The target is the bacterial UPF0102 protein A2341_10860, and the binder is a nanobody.

Target sequence: MRETTTRRGQRAESLAATYLEGLGYRIVARNFHARGGEIDIIAFDGEVLCFVEVRSRQGVKFGTPLETIDRRKIRRVATAARSYLEKLERPWPRMRFDAVGIVMSVPPNIELVRDAFEAG

Starting nanobody: QVQLQESGGGLVQAGGSLRLSCAASGGTSRINIMGWFRQAPGKEREFVAASIKLIGYNYYADSVRGRFTISRDNAKNTVYLEMNSLKPEDTAVYYCAARSGRSLLGFGPEEFEFWGQGTQVTVSS

Structure prediction before any mutation:
Amino acid sequence: MRETTTRRGQRAESLAATYLEGLGYRIVARNFHARGGEIDIIAFDGEVLCFVEVRSRQGVKFGTPLETIDRRKIRRVATAARSYLEKLERPWPRMRFDAVGIVMSVPPNIELVRDAFEAG
Amino acid sequence: QVQLQESGGGLVQAGGSLRLSCAASGGTSRINIMGWFRQAPGKEREFVAASIKLIGYNYYADSVRGRFTISRDNAKNTVYLEMNSLKPEDTAVYYCAARSGRSLLGFGPEEFEFWGQGTQVTVSS
């Protein structure tokens, strides 16, 4: 049985969500879409509102799933983040951009990078 | 090195308006967050407003929401604070502040890397 790209992405996102919850994140949205952007997971890490990008790949190759996130993807995440913030009933003054990288091995290797957009 | 220069302060009667400017220079391409703090005599420096370049989003302290508007001219690396319906309680030295980081972990002064020298705003009754 051949897994589709969409089903594989949903499985990776579910792994990321479970992993983040195990770290104490409180997930408030998944697959958030806005005009011109999208965010895989939105969650609180304590009082910090986190916009989380999920990346996955099969097997371990040179380079990790969390290789440099390109500028177009950063812009799309930022657009969606703005839309989400504008819909909140009150301003939320603590926010961060995180990334979760998953190597789809057995067992999966999951890496969280907090503040993932700071790295060049 | 990044330098911030404020202008536009002065004396105004209650109910009046002022527009502050803060120009950034010296390696400014990485500046993401620019904003304003203020400090009245005998008080701690407090947050007023901030503009986040990456997401195009502005934050305001509750005490100024609806009266003050922050705006940003990225081509000039300049942030503005339009202050309307001014009250004597708005009297303070206003400081421009900036940081390069793309996260915001609160509005404490410790979150900001670069500071201007301040401009006095005095609102008379």

The site spans a helical face of the target (I74 to E86), a strand (R94 to F97), the loop just before it (P91 to P93) and the tail (D115 to G120). The nanobody meets it mainly through CDR2 and CDR3. Numbering is sequential along each chain, not by an antibody scheme.

Every structure and effect here comes from a computer model's assessment of the interface, not from measurement. Each mutant is made from, and compared with, the best design so far, initially the starting nanobody.

Problem. If the nanobody acquires Y to K at position 57, which way would binding move?

Solution. Sharply downward, most likely, so Y57 stays. This CDR2 tyrosine lies against target L85 and E86 and hydrogen-bonds to the L85 backbone. With lysine, no reliable pose emerges, suggesting that a charge complementary to E86 cannot substitute for the ring.

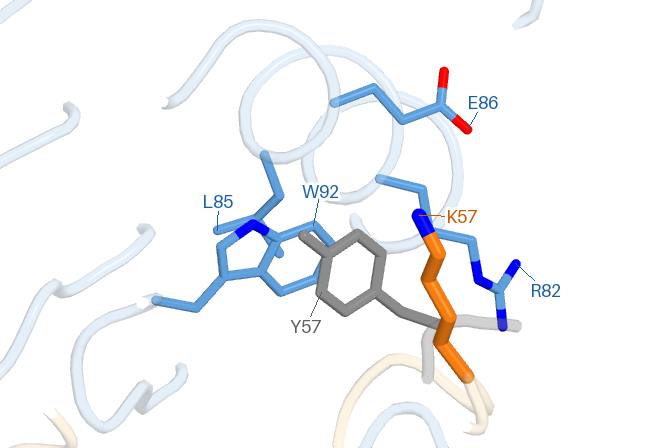
Y to K at position 57 near target R82, L85, E86 and W92, with the old side chain gray, the new one orange and target residues blue. In every panel, a dashed line is a polar contact in that particular model; some don't hold up in repeat predictions, and the text doesn't count them.

Problem. Characterise the binding outcome of L to R at position 105, in CDR3.

Solution. Predicted binding is severely impaired, and the mutant is dropped. Leucine touches target V48, and its backbone hydrogen-bonds to target R94. The arginine mutant cannot be placed with confidence, plausibly because its positive charge is repelled by R94.

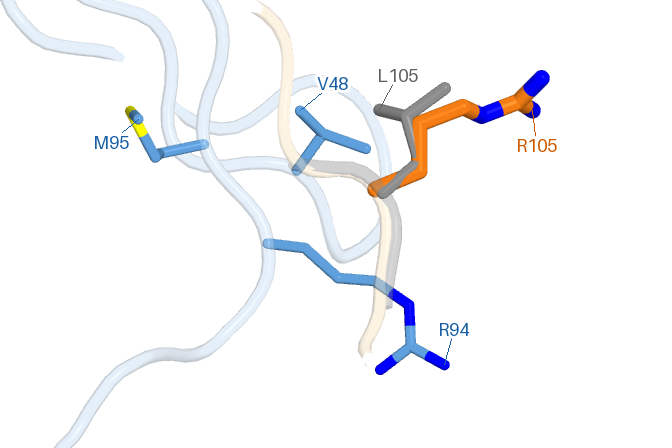
L to R at position 105, overlaid on the earlier pose, with target V48, R94 and M95.

Problem. What's the binding verdict on R to V at position 102, in CDR3?

Solution. Favorable: predicted binding is stronger, and V102 is carried forward. Arginine rests on target F117 and E118 and hydrogen-bonds to both. Valine gives up those bonds and sits against F117 and A119. A compact nonpolar group may suit this patch better than a long, flexible, charged one.

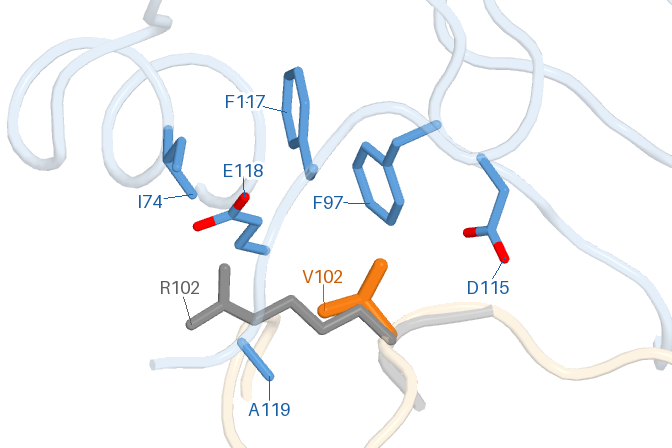
R to V at position 102, with target F97, F117, E118 and A119.

Problem. Categorise L to Y at position 104 plus F to V at position 107, both in CDR3: affinity-enhancing, affinity-reducing or affinity-neutral?

Solution. Affinity-reducing in the prediction, so neither is kept. Tyrosine preserves the backbone hydrogen bond from position 104 to target M95 and adds contact with P93 and M95. Valine, however, loses the hold that phenylalanine has on target P93. That loss may outweigh the gain, though the replacements are not tested separately.

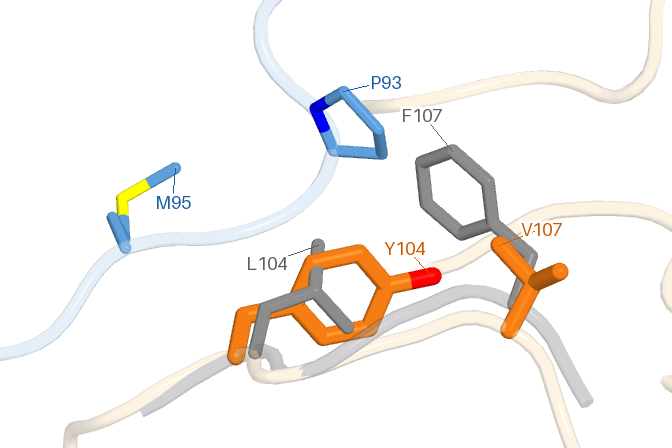
L to Y at position 104 and F to V at position 107, with target P93 and M95.

Problem. Rate I to P at position 55, in CDR2, together with L to D at position 105: helps, hurts or neutral?

Solution. It helps predicted binding, and both replacements join the best design so far. Proline keeps isoleucine's contacts with target A78, M95 and F97 and adds a backbone hydrogen bond to R82. Aspartate trades leucine's contact with target V48 for a salt bridge to R94, and binder V102 now reaches target F97. The charge pairing fits arginine's poor showing at 105, but neither replacement can take sole credit.

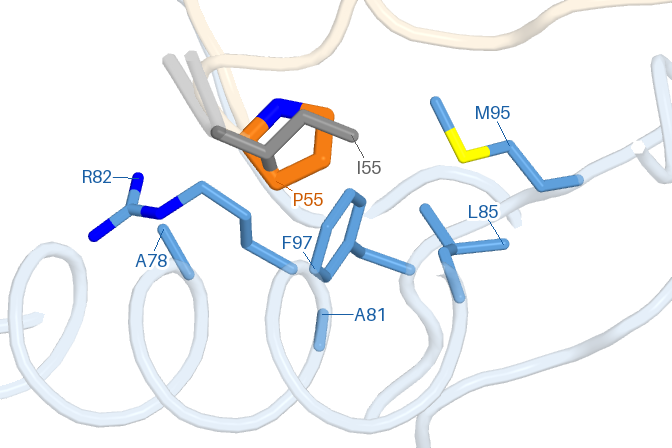
I to P at position 55, with target A78, R82, M95 and F97.

Problem. Suppose the best design so far acquires V to K at position 102 and L to F at position 104. Where does binding go?

Solution. Steeply downward, the model predicts, and both are discarded. Lysine exchanges valine's contacts with target F97 and A119 for D115 and F117, keeping E118. Phenylalanine retains leucine's contacts with target P93 and M95 and adds R94. Meanwhile, binder L54 leaves target I74 and A78, and binder Y57 leaves E86. The larger CDR3 side chains may be easing CDR2 off the helix.

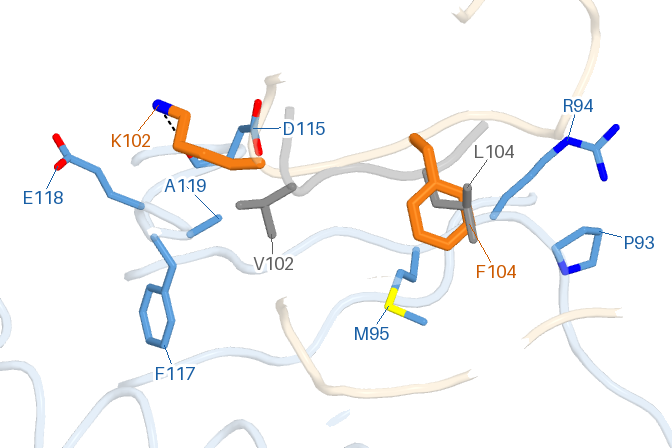
V to K at position 102 and L to F at position 104, with target P93, M95, F117 and E118.

Problem. How would you characterise binding after P to I at position 55 and Y to E at position 59, both in CDR2?

Solution. Greatly impaired in the prediction, so the pair is set aside. Proline sits against target A78, M95 and F97, while tyrosine covers P91, W92 and P93 and hydrogen-bonds to the W92 backbone. The mutant has no dependable pose. Since earlier designs accommodate I55, the likelier cause is a charged glutamate facing this nonpolar loop.

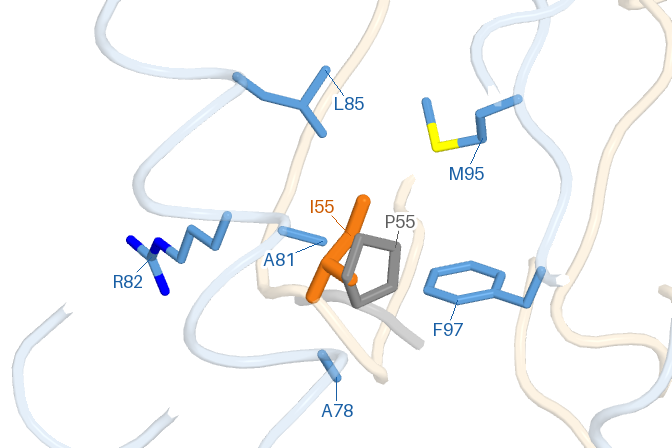
P to I at position 55, with target A78, R82, M95 and F97.

Problem. What's the verdict on Y to E at position 57 with S to H at position 103, in CDR3?

Solution. Very unfavorable: expected binding is far weaker, and neither is retained. Tyrosine leans on target L85 and E86, and serine on R96, but the mutant's placement is uncertain. Glutamate removes the ring and brings like charge toward E86, while histidine may crowd R96. Either could be responsible.

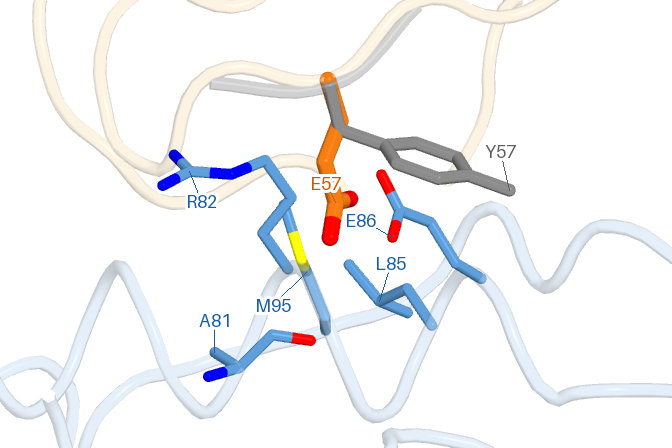
Y to E at position 57, overlaid on the earlier pose, with target R82, L85 and E86.

Problem. Is Y to H at position 59 plus F to L at position 107 affinity-enhancing, affinity-reducing or affinity-neutral?

Solution. Strongly affinity-reducing, as modelled, so both original residues stay. Their rings share target P93, with Y59 also covering P91 and W92. No convincing complex forms with the smaller replacements. Aromatic faces stack well against proline, and shrinking both may leave too little grip on this loop.

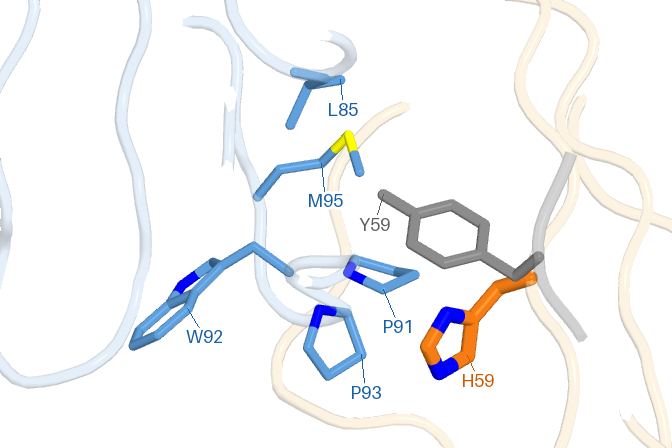
Y to H at position 59, with target P91, W92 and P93.

Problem. Does D to P at position 105 help, hurt or do neither?

Solution. It hurts predicted binding badly, and D105 stays. Proline touches target R96 but forfeits the salt bridge to R94. Binder R99 gains a salt bridge to target D115, and V102 a backbone hydrogen bond to F117, yet CDR2 loses contacts with target I74, F97 and E86. Both the missing charge and proline's backbone constraint may contribute.

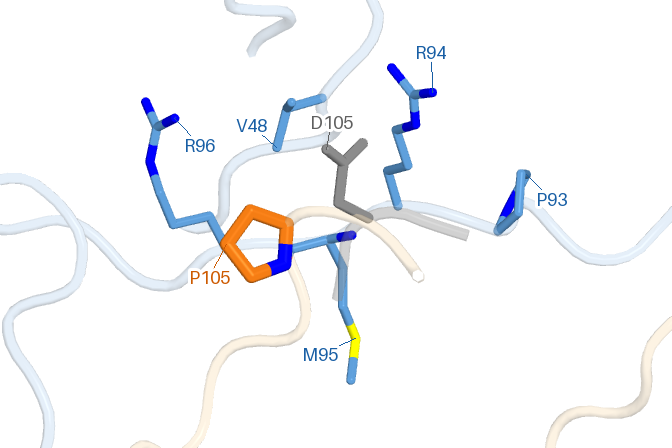
D to P at position 105, with target V48, R94 and R96.

Problem. Which direction would binding take with L to S at position 54, in CDR2, and L to P at position 104?

Solution. Far downward, most likely, and both leucines remain. L54 touches target I74, A78 and F117, while L104 touches P93 and M95 and pairs with the M95 backbone. Neither replacement holds a lasting contact, and the nanobody shifts. Serine offers little nonpolar surface, and proline lacks the backbone NH that such pairing can require.

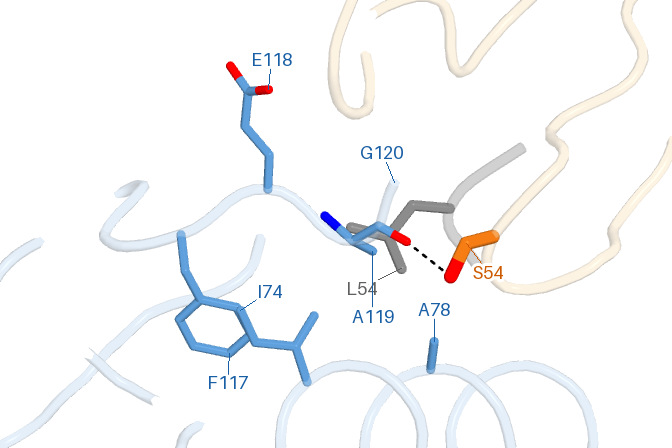
L to S at position 54, with target I74, A78 and F117.

Problem. Characterise the binding outcome of S to I at position 103.

Solution. Heavily impaired, by prediction, so the replacement is dropped. Serine fits against target R96, whereas isoleucine leaves the model unable to settle on a pose. Taken with the histidine mutant, this suggests little room for a bulky side chain.

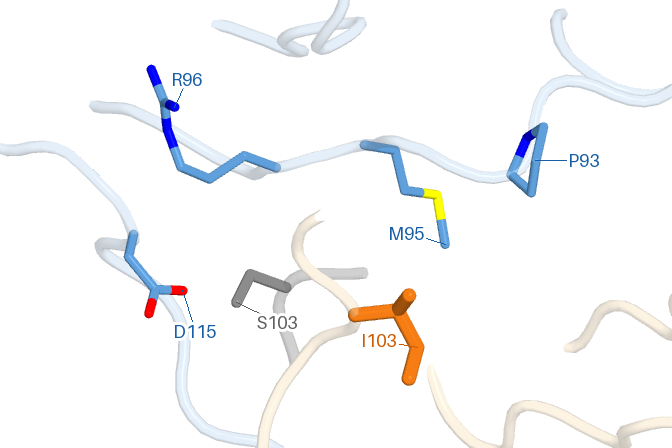
S to I at position 103, overlaid on the earlier pose, with target M95, R96 and D115.

Problem. Give the binding verdict on S to H at position 29, in CDR1.

Solution. Unfavorable: computed binding is much weaker, and S29 stays. Serine only grazes target G120, yet the histidine mutant has no trustworthy pose. The contacts do not explain so large an effect.

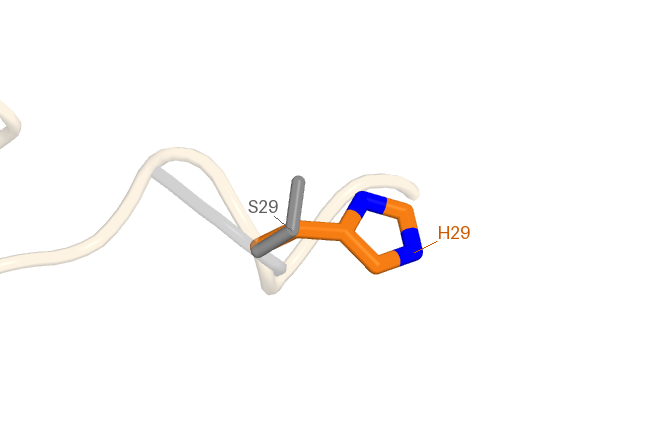
S to H at position 29, overlaid on the earlier pose, with no target residue close enough to draw.

Problem. Categorise the effect on affinity of Y to M at position 59 plus F to Y at position 107.

Solution. Markedly affinity-reducing in the model, so neither is adopted. The original rings both meet target P93, and the mutant cannot be docked reliably. Methionine loses the aromatic face and the hydroxyl available to bond with target W92, while tyrosine adds a polar group at 107. Every mutant lacking Y59 fares poorly, although each carries another replacement too.

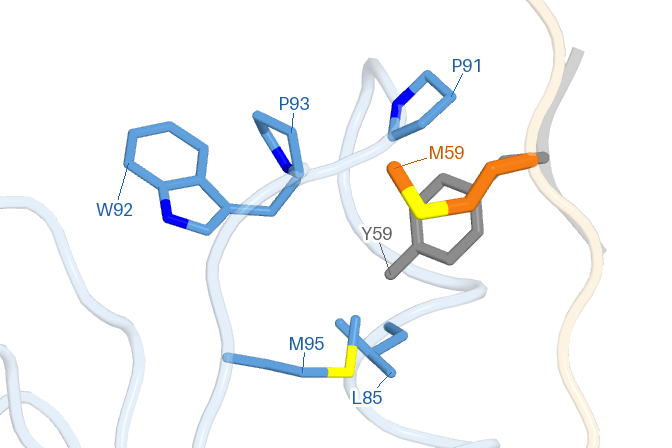
Y to M at position 59, with target P91, W92 and P93.

Problem. Rate P to I at position 55 together with S to A at position 103: helps, hurts or neutral?

Solution. It helps, according to the prediction, and both are kept. Isoleucine maintains contact with target A78, M95 and F97 but loses proline's backbone hydrogen bond to R82. Where serine rests on target R96, alanine only brushes M95, R96 and D115. Binder L54 also loses target I74. These contacts do not account for the gain, though alanine fits the apparent preference for a small residue at 103.

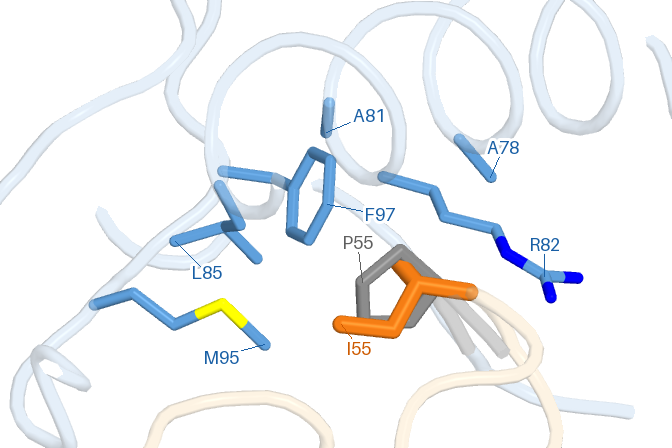
P to I at position 55, with target A78, R82, M95 and F97.

This mutant is the best design overall, with a confidently modelled interface and predicted binding far better than at the start. It carries R to V at position 102, S to A at position 103 and L to D at position 105, with position 55 back to isoleucine.

Final nanobody: QVQLQESGGGLVQAGGSLRLSCAASGGTSRINIMGWFRQAPGKEREFVAASIKLIGYNYYADSVRGRFTISRDNAKNTVYLEMNSLKPEDTAVYYCAARSGVALDGFGPEEFEFWGQGTQVTVSS

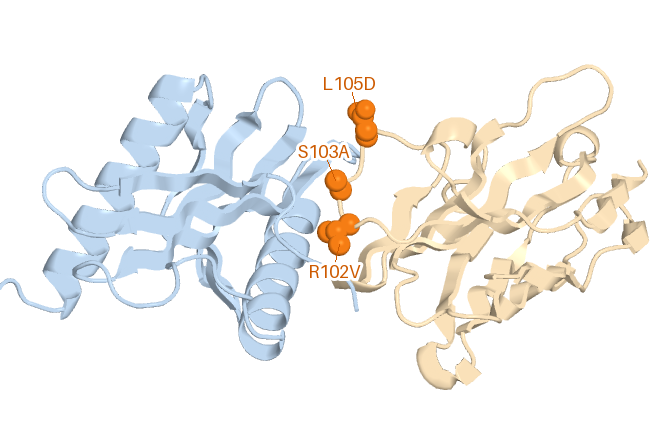
The whole final complex, with the target pale blue, the nanobody pale orange and side chains that differ from the start as orange spheres.

For this target, the predictions favor a largely nonpolar interface. In CDR2, L54 and an isoleucine or proline at 55 cover the patch around target A78, M95 and F97, while Y57 lies on target L85 and E86. Binder Y59 and F107 supply aromatic faces to the target's P91 to P93 loop. In CDR3, the predictions favor compact valine at 102, a small residue at 103, leucine at 104 with its backbone bonded to target M95, and aspartate at 105 opposite target R94.

They disfavor charge at 57, bulk at 103, arginine or proline at 105, and histidine at 29. Less certainly, because the evidence comes from paired replacements, they also disfavor lysine at 102 and giving up L54, Y59, L104 or F107.